Q: How does a binder grip a surface where positively charged arginines lie among hydrophobic side chains? That is the problem posed by this site on 50S ribosomal protein L13 from a Candidatus Woesearchaeota archaeon.

The target sequence: MTERIIDAKEALVGRLATVVAKAALLGDTIKIINCEQAVVSGTKQHILQRAVQYYQRGIHTKGPFVSRLPDRYVRRIIRGMLPHKQPKGIAAYRRIMCYMGIPEDLKTKTIENISEAHVSKLRGTGYLTIQEICTSLGGKR

The starting 93-residue minibinder: DEEETIKILRKKVKKAKKALKEGDNYKAYHIKKEIKRILNDNYGVNVGLKVYYELFPDDDDEDNEYIKKYDKYFELTKDEIKEYKKIIDKALS

A: Arginine offers both a charged tip for pairing and a long stem for packing. The starting binder meets the site mainly through helices 2, 3 and 4. All structures and effects here are predicted, and none is measured. Each variant is compared with the template, the best design so far.

Q: What does K33H+K36M+D41N do in binder helix 2?

A: Predicted affinity decreases, and the complex cannot be modelled reliably. In the template, K33 pairs with target D71 and hydrogen-bonds to the target's C98 backbone, K36 rests on target M97, and D41 pairs with target K31. Removing these charges may matter, but the effects are inseparable.

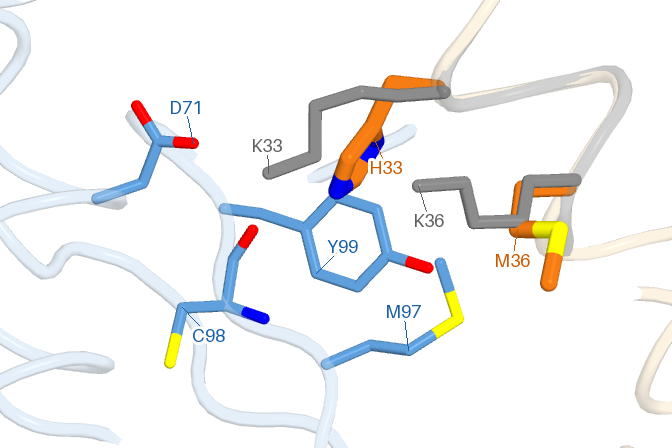
K33H+K36M overlaid on the earlier pose near target D71, M97, C98 and Y99, with old side chains gray, new ones orange and target residues blue. Here and below, any dashes link polar atoms that lie close in one sampled model; the text follows the consensus of the predictions, so the two can differ.

Q: And D41A+D61Y, in helix 2 and a loop?

A: It ranks lower, with no dependable placement. Alanine cannot keep the salt bridge to target K31, and tyrosine adds bulk where D61 only grazed target R72. Either could be responsible.

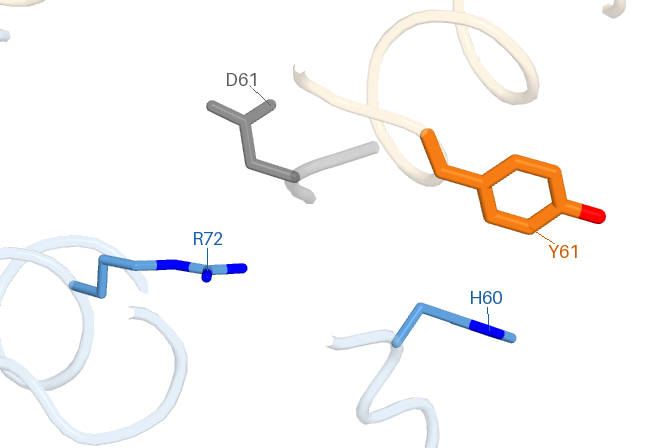
D61Y overlaid on the earlier pose near target H60 and R72.

Q: What about E2D in helix 1, with I67L+Y70F in helix 4?

A: Predicted binding is weaker and the pose uncertain. Binder Y70 lay against target I90, I67 brushed target R94, and E2 had no lasting contact. These contacts do not explain why such conservative substitutions cost affinity in the model.

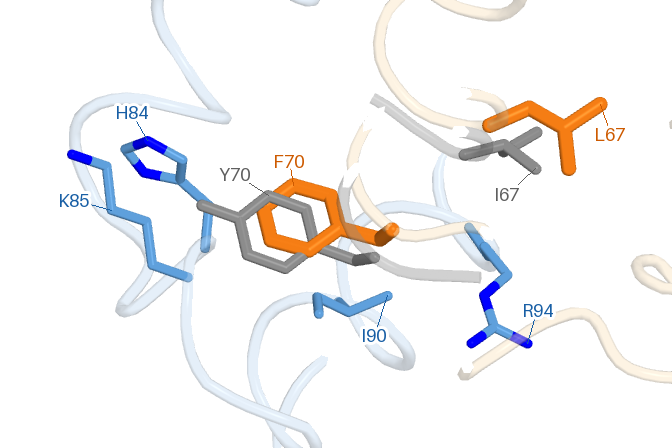
Y70F+I67L near target H84, K85, I90 and R94.

Q: How does Y29W+Y66M+Y70W fare, across helices 2 and 4?

A: It is predicted to be deleterious, and no clear pose emerges. All three tyrosines packed against the target, with Y29 hydrogen-bonding to target D71 and Y66 to the target's H84 backbone. Altered ring shapes or missing hydroxyls are plausible causes.

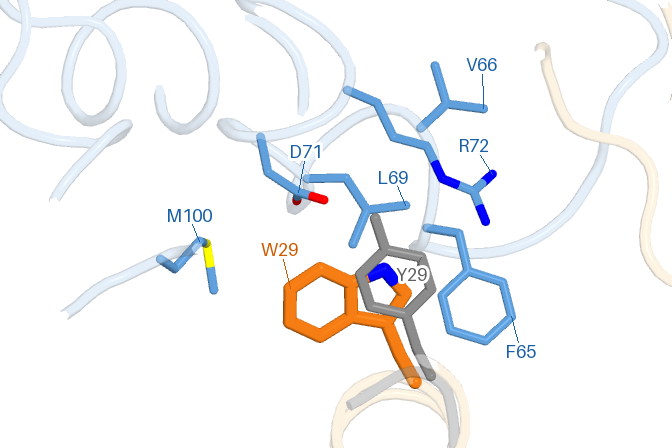
Y29W near target F65, V66, L69, D71, R72 and M100.

Q: What follows from E54K in helix 3 plus D60P in the loop?

A: Predicted affinity increases greatly, and this becomes the template. Binder position 54 makes no stable contact either way. D60 skimmed target T61, whereas P60 rests against target K62, and helix 4 gains packing on target R75, R79 and Y93 while its Y66 leaves target I90. Proline may stiffen the loop usefully, though neither substitution is isolated.

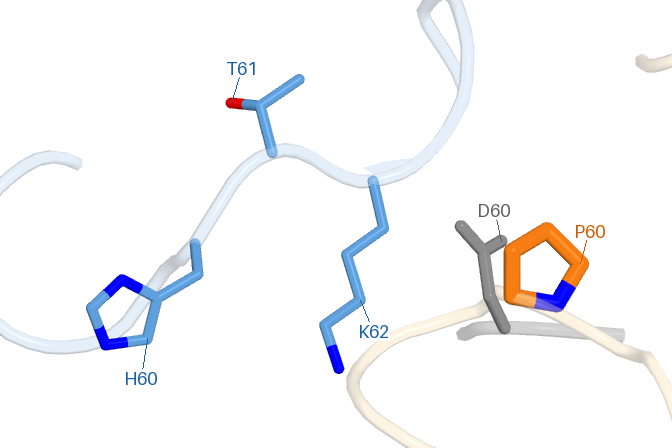
D60P near target H60, T61 and K62.

Q: What about L49Q+E62T, in helices 3 and 4?

A: It ranks far lower, without a trustworthy pose. Binder L49 lay against target R94, and E62 formed a salt bridge with target R79. Threonine cannot supply that charge, and glutamine may suit the arginine stem less well.

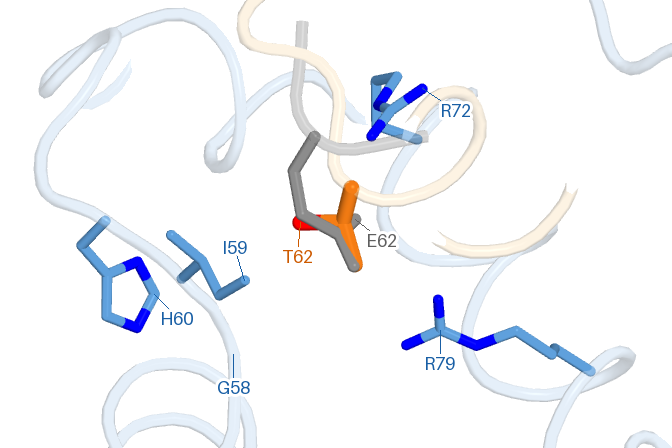
E62T near target G58, I59, H60, R72 and R79.

Q: And N46A alone, in helix 3?

A: It is expected to reduce affinity sharply, and the binder's placement becomes uncertain. Alanine cannot replace the hydrogen bond from binder N46 to target R94, which suggests that this bond helps seat the helix.

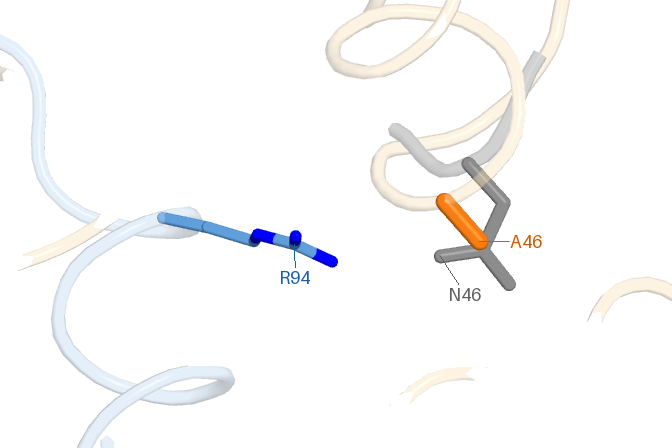
N46A near target R94.

Q: What does D61L+D63N do, where the loop meets helix 4?

A: Predicted binding is much weaker, with the pose unresolved. In the template, binder D61 pairs with target R72, while D63 pairs with target R75 and hydrogen-bonds to target Y93. Neutralizing both acids probably leaves these arginines poorly matched.

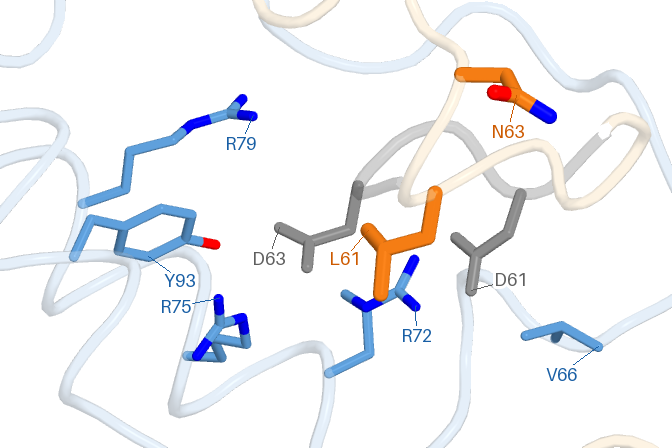
D63N+D61L overlaid on the earlier pose near target V66, R72, R75, R79 and Y93.

Q: How about E34D+N40K in helix 2, with P60D in the loop?

A: The combination is predicted to be strongly deleterious. Neither helix position had a stable contact before. Now K40 reaches target M97 and the R94 backbone but nears positive target R75, while D34 approaches negative target D105. Position 60 loses its packing on target K62, and the binder's N46 hydrogen bond and D61 salt bridge disappear. No single substitution can be blamed.

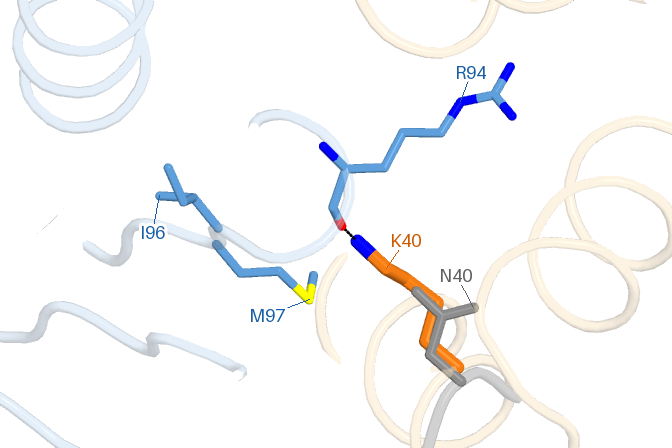
N40K near target R94, I96 and M97.

Q: What of Y29H+K33I in helix 2, with I67E in helix 4?

A: It ranks higher and becomes the template. Binder H29 preserves the tyrosine's hydrogen bond to target D71. I33 still lies against target Y99, though the lysine's polar bonds are gone. E67 keeps isoleucine's contact with target Y93 and adds a salt bridge to target R75. That pairing may help offset the losses, which include binder Y66's bond to target H84, but the credit cannot be divided.

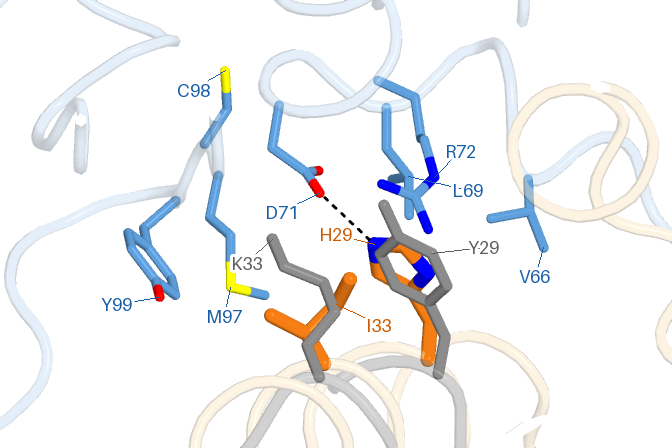
Y29H+K33I near target V66, L69, D71, R72, M97, C98 and Y99.

Q: And N40K by itself?

A: It is expected to enhance affinity and is carried forward. Where asparagine had no lasting partner, the longer lysine hydrogen-bonds to the target's R94 backbone and lies along target M97, apparently outweighing repulsion from target R75. The earlier loss with K40 therefore probably reflects its companion substitutions or that template.

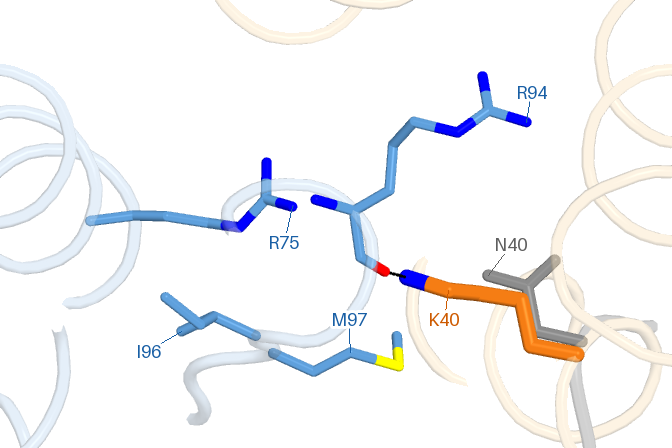
N40K near target R75, R94, I96 and M97.

Q: What happens with N46L in helix 3 and Y73F+F74Y at the end of helix 4?

A: Predicted affinity falls steeply, and no reliable pose remains. Leucine, like alanine, cannot make N46's hydrogen bond to target R94. However, binder Y73 touched target P87, and F74 covered target I90, A91 and R94, so moving a hydroxyl between them may also hurt.

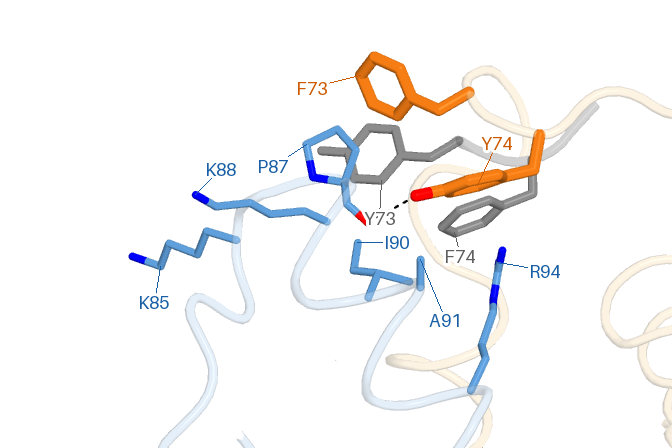
F74Y+Y73F near target K85, P87, K88, I90, A91 and R94.

Q: What about D63S in helix 4?

A: This ranks far lower. Binder D63 bridges target R72 and R75 and hydrogen-bonds to target Y93, while the small, neutral serine scarcely reaches them. Both charge and packing are lost, which likely explains the drop.

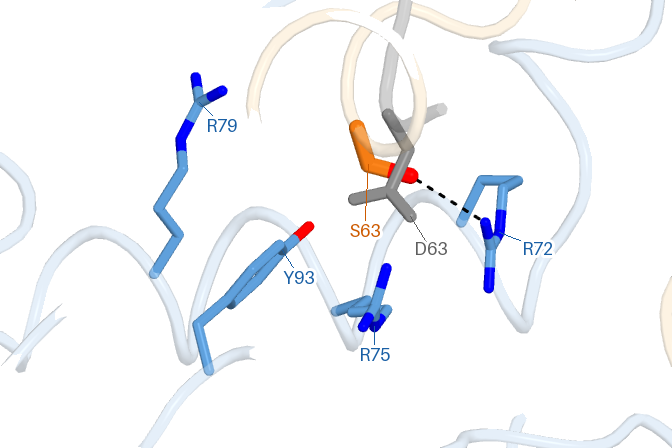
D63S near target R72, R75, R79 and Y93.

Q: And N25E+D63V, in helices 2 and 4?

A: Predicted binding is weaker. Valine still packs against target R72 and R75 but loses the aspartate's polar bonds. Binder position 25, previously unengaged, now touches target P64. Either packing contact could explain why the drop is smaller than with serine.

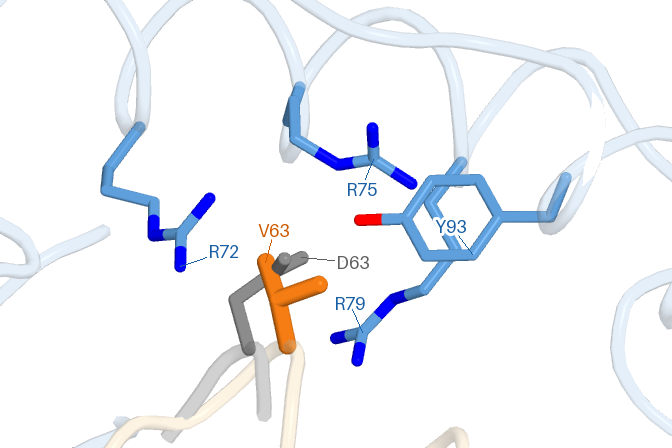
D63V near target R72, R75, R79 and Y93.

Q: How does Y26R in helix 2 fare with F74M, just past helix 4?

A: The pair is expected to reduce affinity greatly. Binder Y26 rested on target L69, M100 and R141, whereas arginine merely grazes target K140. M74 retains target R94 but loses I90 and A91. Both rings seem to provide coverage that these flexible chains lack.

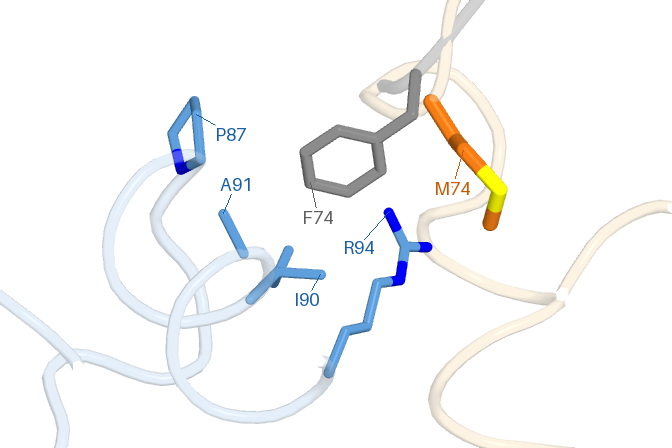
F74M near target P87, I90, A91 and R94.

Q: What about H29Y+P60D+D71E, spanning helix 2, the loop and helix 4?

A: Predicted affinity decreases. Binder Y29 keeps the hydrogen bond to target D71, and position 60 trades packing on target F65 for a backbone hydrogen bond to target R72. The binder's own D71 paired with target R94, but E71 finds no stable partner. Binder E67 picks up that arginine, while E62 loses target R79. The cause is not isolated.

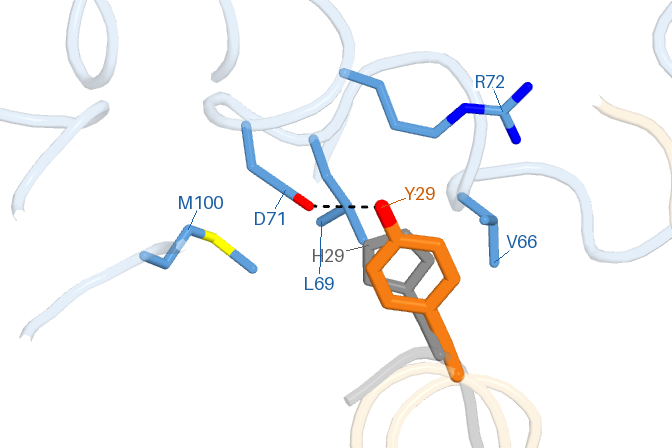
H29Y near target V66, L69, D71, R72 and M100.

Q: And Y66F in helix 4?

A: It is predicted to be neutral, so the template stays. The ring still meets target R79 and Y93, exchanging target I90 for H84. The hydroxyl makes no hydrogen bond to the target in this template and appears dispensable.

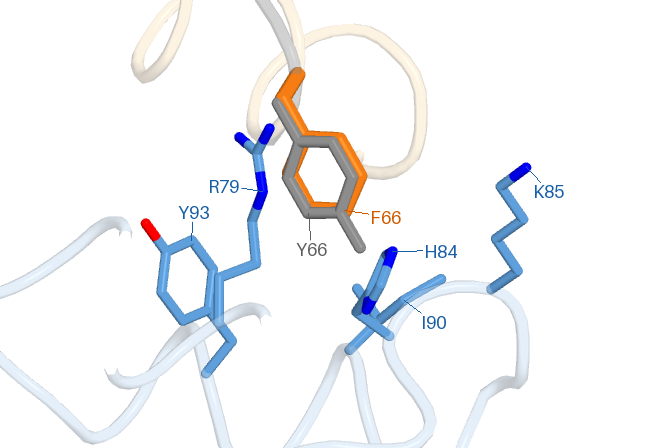
Y66F near target R79, H84, K85, I90 and Y93.

Q: What does H30M+L49D+E67W do, across helices 2, 3 and 4?

A: It ranks far lower. Binder position 30 keeps touching target M100, and D49 adds a salt bridge to its packing on target R94. W67 also retains target R94 but forfeits the salt bridge to target R75, and binder D63 loses packing on target R72 and R75. Disruption around these arginines may outweigh the new ion pair.

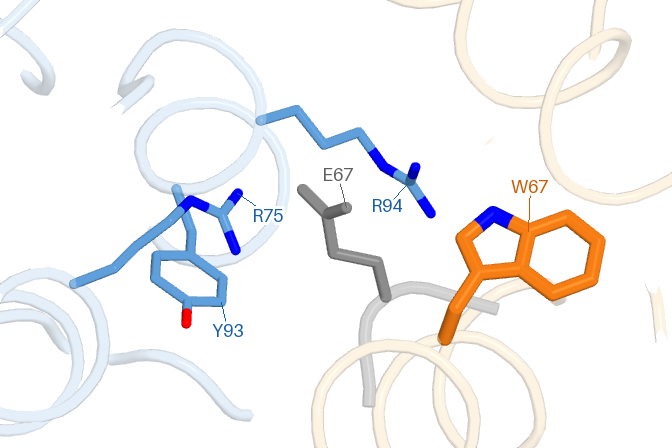
E67W near target R75, Y93 and R94.

Q: Which design is best overall?

A: The one carrying Y29H+K33I+N40K+E54K+D60P+I67E. It ranks far higher than the start, and its interface is predicted with confidence.

Its sequence: DEEETIKILRKKVKKAKKALKEGDNYKAHHIKIEIKRILKDNYGVNVGLKVYYKLFPDDPDEDNEYEKKYDKYFELTKDEIKEYKKIIDKALS

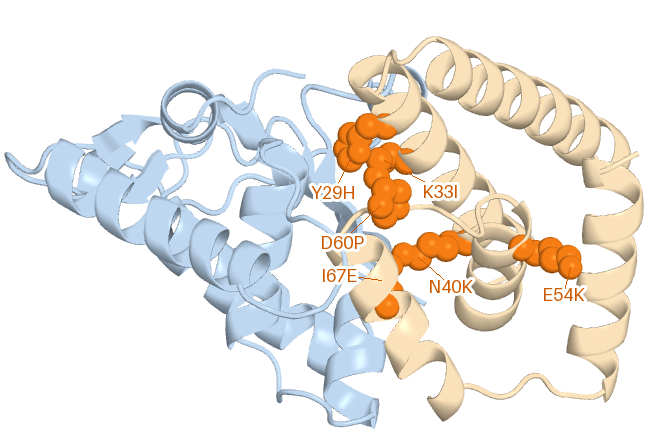
The final complex, with the target pale blue, the binder pale orange and side chains that differ from the start as orange spheres.

Q: What does this target want from a binder?

A: The predictions favor acids at binder positions 61, 62, 63, 67 and 71, facing target R72, R75, R79 and R94. Single substitutions give the clearest support to D63, to N46 as a hydrogen-bond partner for target R94, and to K40 reaching that residue's backbone. Position 66 accepts either tyrosine or phenylalanine.

With less certainty, they favor proline at binder position 60, a hydrogen-bonding ring at 29, and aromatics at 26 and 74 over the hydrophobic patches around target L69 and I90. They disfavor neutralizing the acidic cluster, making position 46 nonpolar, and replacing those two aromatics with flexible chains.